# Fitting an antibody to an archaeal transcription elongation factor

How does an antibody grip a surface with few large hydrophobic side chains? This site on an archaeal transcription elongation factor consists largely of small residues, asparagines and backbone, bordered by some aliphatic and charged groups. An Fv has to match both its shape and its hydrogen-bonding pattern.

Target sequence: MGRKRRKIIKRTPRPFPKVFSCPLCGATAVRVVHEKKSETATVTCGNCNASAEIPWYPAYSEVDVYTKWYDIVTRGEKPVEAGQG

Starting Fv: VH: DVQLQESGPSLVKPSQTLSLTCSVTGDSVSKGLWSWIRKFPGNRLEYMGYVLYTGSAKYNPSLKSRISITRDTSKNQYYLDLNSVTTEDTATYYCANGSLSYWGQGTLVTVSA VL: DIVLTQSPATLSVTPGNSVSLSCRASQSVDKFLHWYQQKSHESPRLLIKYASELESGIPSRFRGRGRGTRFRLSINSVETEDFGMYFCQQGFDSPTTFGGGTKLEIK

Computed backbone of the complex, before any changes:
Amino acid sequence: MGRKRRKIIKRTPRPFPKVFSCPLCGATAVRVVHEKKSETATVTCGNCNASAEIPWYPAYSEVDVYTKWYDIVTRGEKPVEAGQG
Amino acid sequence: DVQLQESGPSLVKPSQTLSLTCSVTGDSVSKGLWSWIRKFPGNRLEYMGYVLYTGSAKYNPSLKSRISITRDTSKNQYYLDLNSVTTEDTATYYCANGSLSYWGQGTLVTVSA
Amino acid sequence: DIVLTQSPATLSVTPGNSVSLSCRASQSVDKFLHWYQQKSHESPRLLIKYASELESGIPSRFRGRGRGTRFRLSINSVETEDFGMYFCQQGFDSPTTFGGGTKLEIK
């Protein structure tokens, strides 16, 4: 009985899109969009127009894509050699 | 107090490379990203692409095979090269910061035989 | 690419009157729609970010509204320095695109 939490009233069905901070311009305007069944997600900053396509894997969320992109643009990640990646 | 200023030739012949320089003062091209935009006769604006402070660039797909955007952090400048121009590339060319909040004065480039 | 359609193409107004300019996107751009003014022989000037956020130094007679596909720029009591071109720009999808512009001219 006590294991089940009180009935949580579901929020309205209109979730706000997640918006992340941009390491390039500082604005909180970065969005990640993944179209169903696409092998990539698109990262776009609505302020400075930075944009990239990042590989999408089944276990990924928007945060995972944003983090990968963040690392690419801030650290200049190198391609992984064949057979090591 | 950021200022951007375009420089380069005002007349380019078809098939040549259009080359422009943007000089930046009050900010550093070693940070953020830096853009080129053009305005055609008839007031159509086209975003051409940007270069990151790292030197990586991204281009409008309509220009991908013809465009190069580079930068020189020691001169605090960045550059546009547009290859194989035609008369359809006649436009006013602007440099701008990433947020498009600071623009250069614009330079008209005419492509004519 | 996301197409932005601005209307009317030309808008004639007597100073002191108010106007509203339209920008319609071919698909939703959420709030990532920005407005610029360009006067003759000048570079574009950013007026409004994110559909409704007035840029610093822009007079409060400029107001933006909208979300999704339909956006408006309003100018209350147009002043003589307001005549020129107005462009919308979407920052939602790459490549960023601009509308075809509305020319605001004296009646």

All structures and outcomes here are computed, and none rests on a binding measurement. Binder residues carry VH or VL and are numbered sequentially along each chain, without an antibody numbering scheme. Each step modifies the baseline, the best design so far.

## 1. VH Y50L

VH Y50, in CDR-H2, rests on target A50 and hydrogen-bonds to the backbone of target S51. The variant is predicted to underperform the baseline. It has no reliable pose, but leucine cannot supply a side-chain hydrogen bond, which may explain the loss.

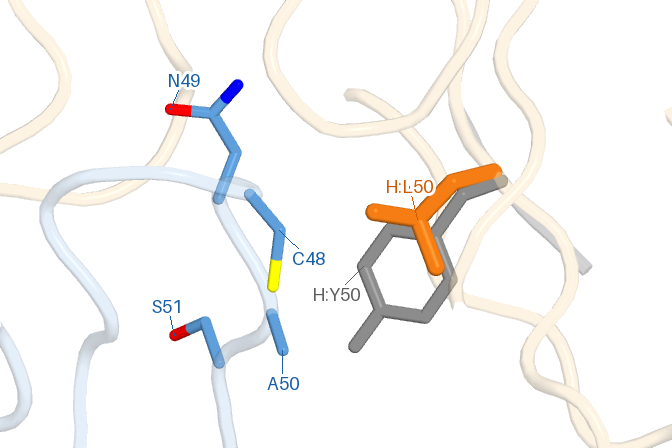
VH Y50L overlaid on the earlier pose near target C48, N49, A50 and S51, with the old side chain gray, the new one orange and the target blue. Only one of the repeated predictions is pictured each time, with dashes for its possible hydrogen bonds; the text goes by what most predictions agree on, which may be fewer bonds.

## 2. VH G32W

VH G32, in CDR-H1, only brushes target L24. The substitution reduces predicted binding. Its pose is uncertain, though the indole may simply be too large for this spot.

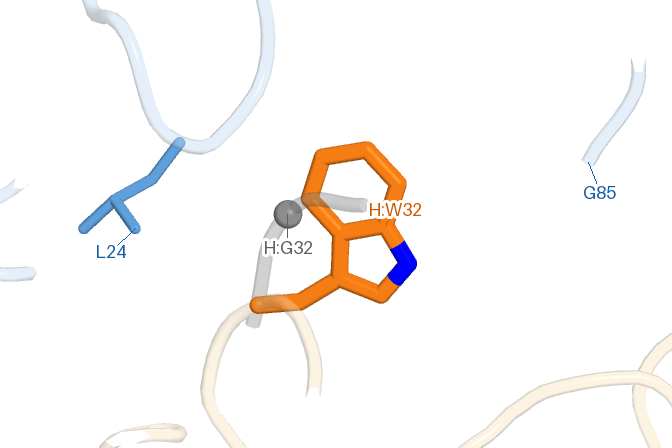
VH G32W with target L24 and G85.

## 3. VL F92L

VL F92, in CDR-L3, lies against target R31 and hydrogen-bonds to it through its own backbone. The modelled interaction loses much of its strength, and no dependable pose emerges. An aromatic face can stack on arginine in a way that leucine cannot.

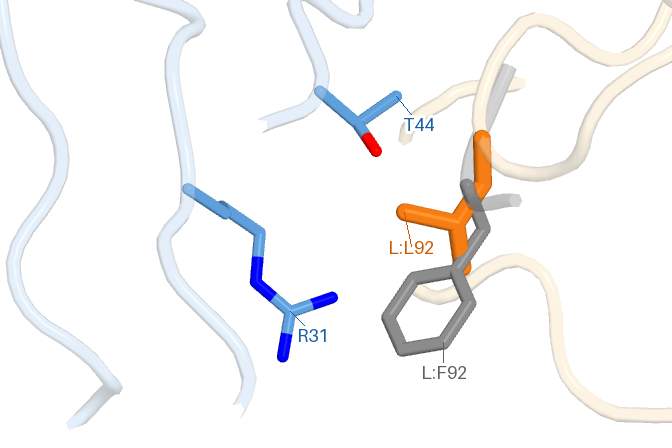
VL F92L with target R31 and T44.

## 4. VH L100N

VH L100, in CDR-H3, grazes target N49. Against the baseline, the prediction is worse. The pose is unresolved, and so faint an original contact does not explain the drop.

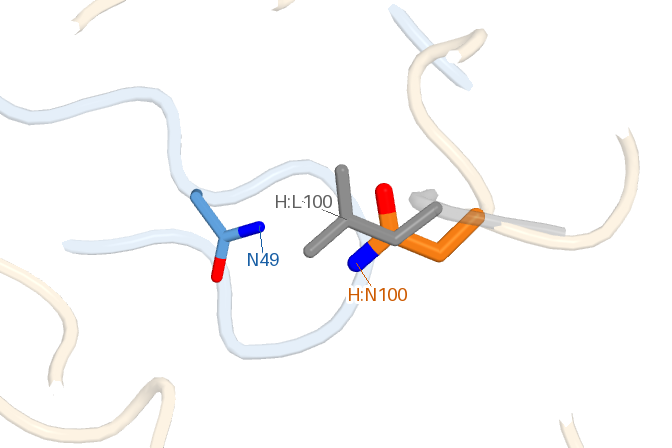
VH L100N overlaid on the earlier pose, beside target N49.

## 5. VL T96E

VL T96, in CDR-L3, sits against target N49. The variant is predicted to fall far short of the baseline. No trustworthy pose is available, but burying a longer, charged side chain beside a neutral amide is plausibly costly.

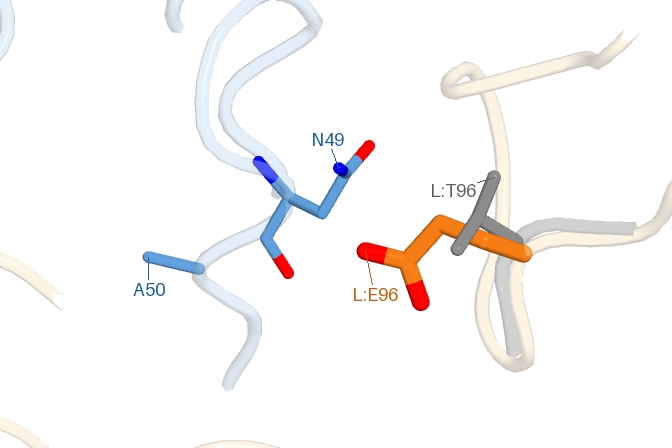
VL T96E overlaid on the earlier pose, near target N49 and A50.

## 6. VL D30F

VL D30, in CDR-L1, makes glancing contact with target P17. The substitution sharply reduces predicted binding. The variant cannot be placed with confidence, and the contacts offer no clear reason.

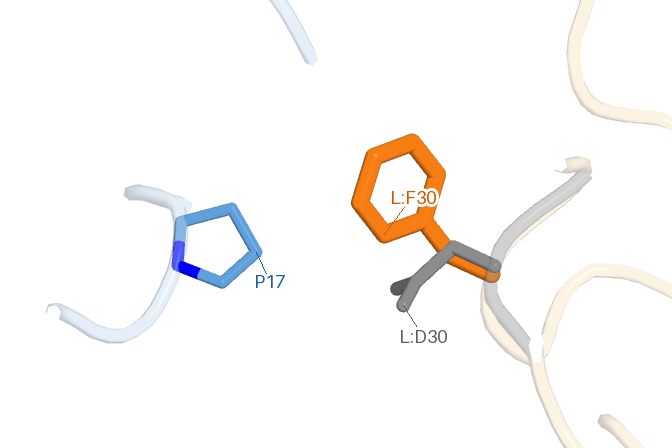
VL D30F overlaid on the earlier pose, beside target P17.

## 7. VL Y50W

VL Y50, in CDR-L2, leans on target A29. The computed interaction is much weaker than the baseline's. The pose is doubtful, but the wider ring may crowd the neighboring target loops.

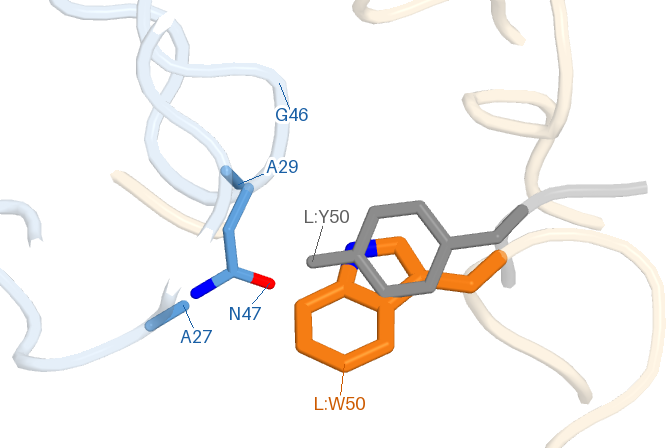
VL Y50W with target A27, A29, G46 and N47.

## 8. VH G98A

VH G98, in CDR-H3, makes a backbone hydrogen bond to target N49. The prediction is about equivalent, so the baseline stays.

Alanine loses that bond and skims target C25, N47 and C48, while VH S99 leaves target N47. Elsewhere, VH Y53 gains a bond to the target T74 backbone and VH T54 meets target G76. Gains and losses seem to cancel.

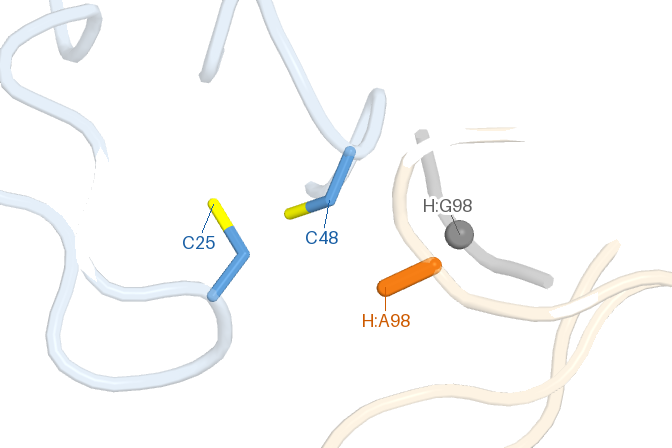
VH G98A with target C25 and C48.

## 9. VH G32I

The baseline's VH G32 has only its faint contact with target L24. The variant is predicted to perform like the baseline and is not kept. Isoleucine does pack against that leucine, so the position apparently accepts moderate bulk without rewarding it.

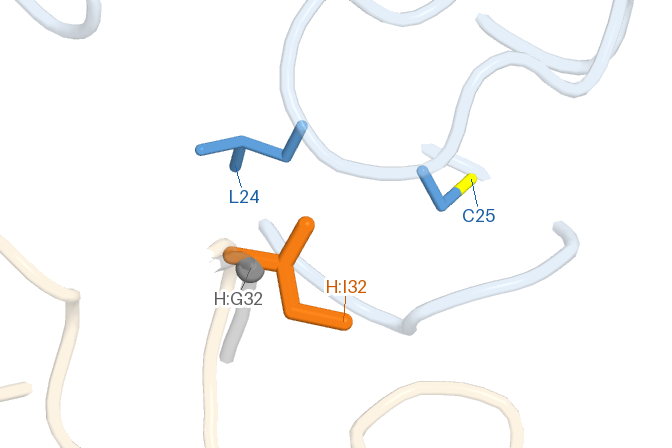
VH G32I with target L24 and C25.

## 10. VH S99D

VH S99, in CDR-H3, nestles against target N47. The substitution greatly reduces predicted binding, leaving no reliable pose. As with VL T96E, a carboxylate may shed water here without finding a compensating charge.

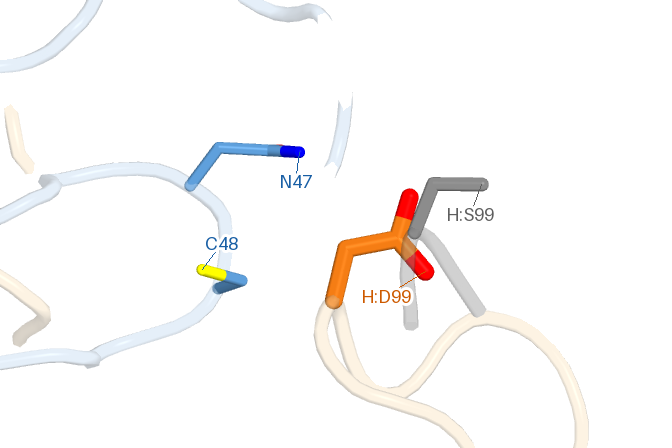
VH S99D with target N47 and C48.

## 11. VH Y53I + VL G91S

VH Y53, in CDR-H2, covers target L24 and hydrogen-bonds to the target V73 backbone. VL G91, in CDR-L3, lightly touches target R31, T44, C45, G46 and N49. The modelled interaction keeps about the same strength, and the baseline stands.

VH I53 retains the packing but loses the bond. VL S91 packs against target G46 and bonds to its backbone, while VL H34 loses its own bond there. VL F32 also leaves target A29, and VL K49 loses its bond to the target N47 backbone. This looks like an even trade, though the two effects cannot be separated.

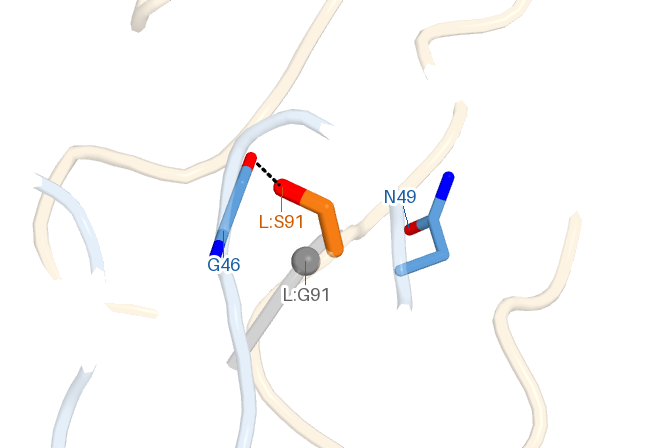
VL G91S with target G46 and N49.

## 12. VL F92T

VL F92 meets target R31 with both ring and backbone. Relative to the baseline, threonine is predicted to be worse, with no settled pose. Both threonine and leucine keep the backbone groups, so the missing ring is the likely shared cause.

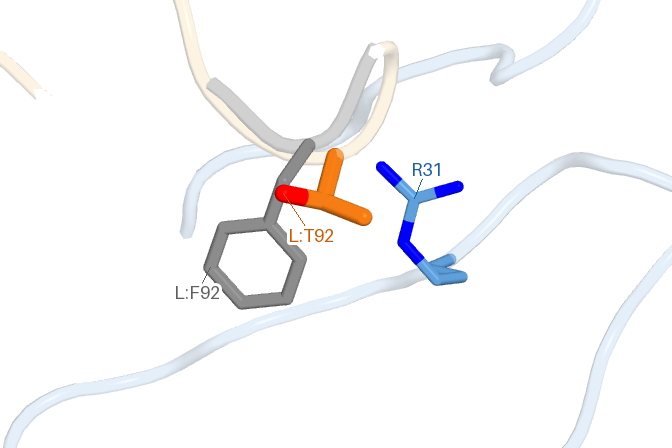
VL F92T with target R31.

## 13. VH G98L

VH G98 offers target N49 a backbone hydrogen bond. The variant is expected to bind less well than the baseline. Its pose is uncertain, but the space that tolerates alanine's methyl group probably cannot take leucine.

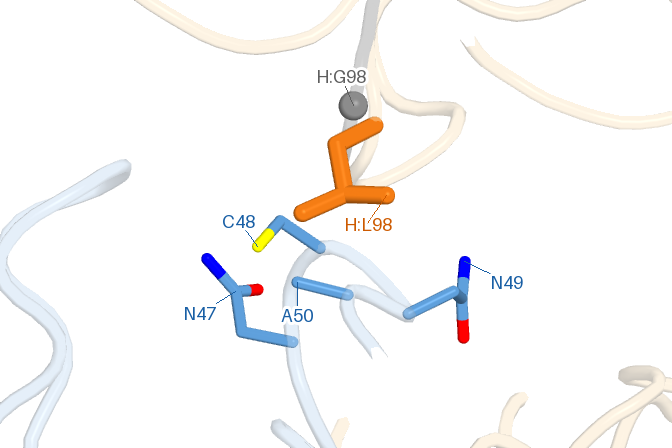
VH G98L overlaid on the earlier pose, near target N47, C48, N49 and A50.

## 14. VH Y50V

VH Y50 spans target A50 and the backbone of target S51. The substitution lowers predicted binding and gives no dependable pose. Like leucine, valine lacks tyrosine's reach, ring and hydroxyl, any of which could matter.

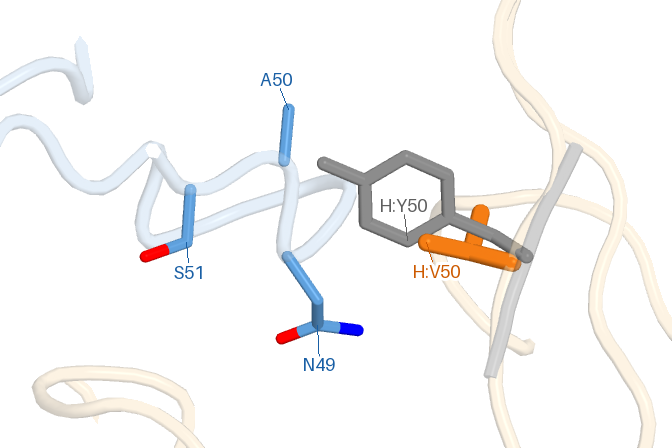
VH Y50V overlaid on the earlier pose, near target N49, A50 and S51.

## 15. VH T54Y

VH T54, in CDR-H2, has no persistent contact with the target. The modelled interaction gains a great deal of strength, and the variant becomes the baseline.

Tyrosine lies across target V73, G76 and E77, and neighboring VH Y53 adds a bond to the target T74 backbone. The long, flat side chain probably covers a helix end that threonine cannot steadily reach, where glycine lets a ring approach closely.

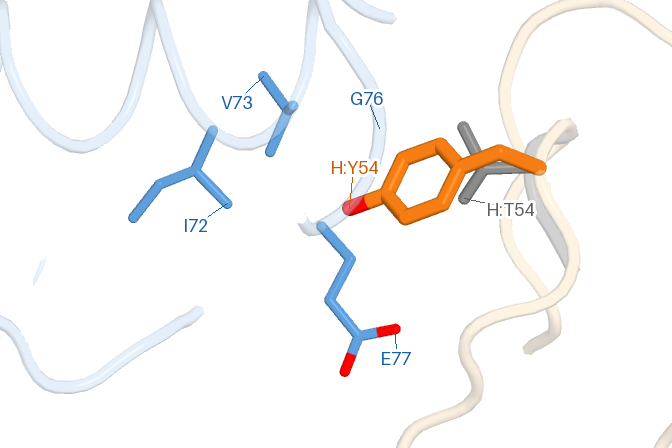
VH T54Y with target I72, V73, G76 and E77.

## 16. VL Y50L

In the current baseline, VL Y50 contacts target A29 and hydrogen-bonds to target N47. The prediction is better, and the substitution carries forward.

Leucine only grazes target A29 and G46. VL K49 loses both its bonds to target N47, while VL R67 gains contact with target F16. These contacts do not readily explain the improvement. Together with the tryptophan result, it suggests that less bulk lets VL settle more comfortably.

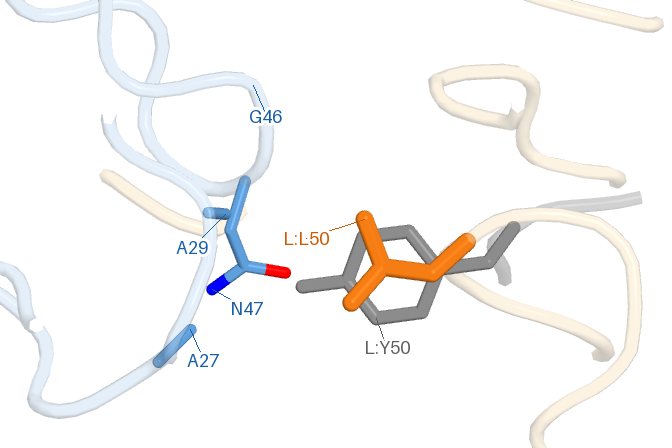
VL Y50L with target A27, A29, G46 and N47.

## 17. VL G91P

VL G91 now skims target T44, C45, G46 and N49. The variant is predicted to underperform the baseline by a wide margin and is dropped.

Proline presses on target G46. VH L33 gains contact with target L24, and VH G98 and VH S99 recover their contacts with target N49 and N47. However, VL R67 leaves target F16 and VL T96 leaves target N49. Since serine appears tolerable in step 11, proline's constrained backbone may be distorting CDR-L3.

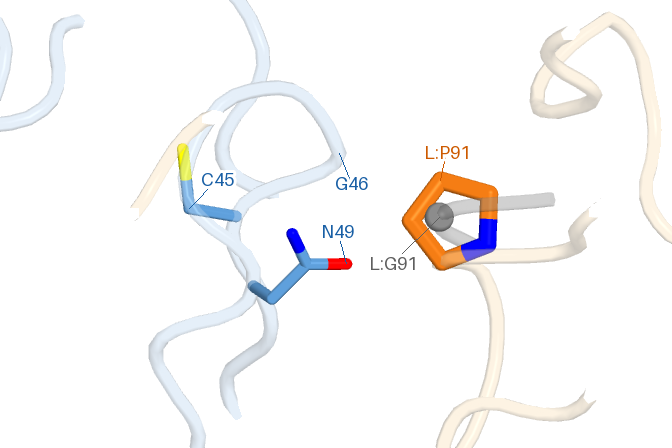
VL G91P with target C45, G46 and N49.

## 18. VH Y53W + VL Q89K

VH Y53 packs against target L24 and bonds to the backbone of target V73 and T74. VL Q89, in CDR-L3, is in marginal contact with target N49. The pair improves predicted binding and is kept.

VH W53 retains the bond to target V73, gives up target L24 and T74, and lies on target R75 and G76. VH L33 picks up target L24, and VL K89 only brushes target N47 and N49. Broader coverage of the helix end is a plausible reason, but neither substitution is tested alone.

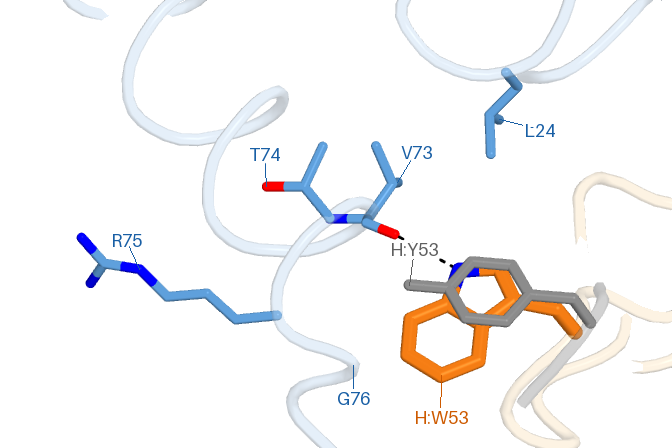
VH Y53W with target L24, V73, T74, R75 and G76.

## The resulting design

The best design carries VH Y53W + VH T54Y + VL Y50L + VL Q89K. It is predicted to bind far better than the starting Fv, and its interface is modelled with confidence.

Final Fv: VH: DVQLQESGPSLVKPSQTLSLTCSVTGDSVSKGLWSWIRKFPGNRLEYMGYVLWYGSAKYNPSLKSRISITRDTSKNQYYLDLNSVTTEDTATYYCANGSLSYWGQGTLVTVSA VL: DIVLTQSPATLSVTPGNSVSLSCRASQSVDKFLHWYQQKSHESPRLLIKLASELESGIPSRFRGRGRGTRFRLSINSVETEDFGMYFCKQGFDSPTTFGGGTKLEIK

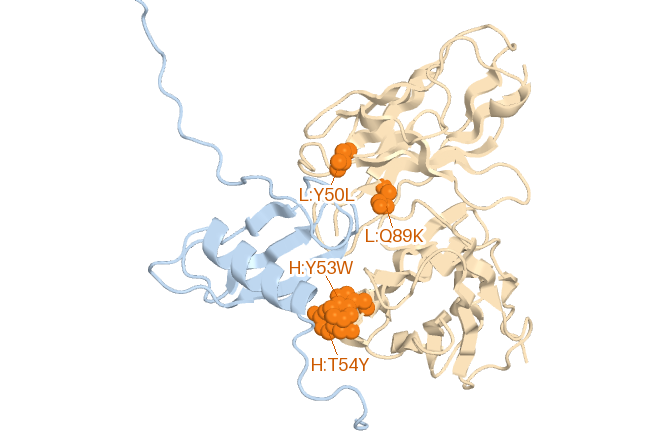
The whole final complex, with the target pale blue, the binder pale orange and side chains that differ from the start as orange spheres.

## What this target wants

The predictions favor aromatic side chains over the target's helix end, from V73 to G76. Tyrosine at VH 54 has the clearest support, while tryptophan at VH 53 is favored only as part of a pair. Rings are also preferred at VH Y50, against target A50 and S51, and at VL F92, against target R31.

Around these, VH L33 and VH L52 cover target L24, and VL F32 spans target V19, A29, R31 and G46. VH K58 and VL H34 supply hydrogen bonds to target S51 and G46. None of these positions is varied, so their roles are inferred from the model alone.

Near the target loop from G46 to N49, the predictions favor compact residues: glycine or alanine at VH 98, serine at VH 99, threonine at VL 96, and leucine over an aromatic at VL 50. They disfavor acids at VH 99 and VL 96, leucine at VH 98, asparagine at VH 100, proline at VL 91, and large rings at VH 32 and VL 30.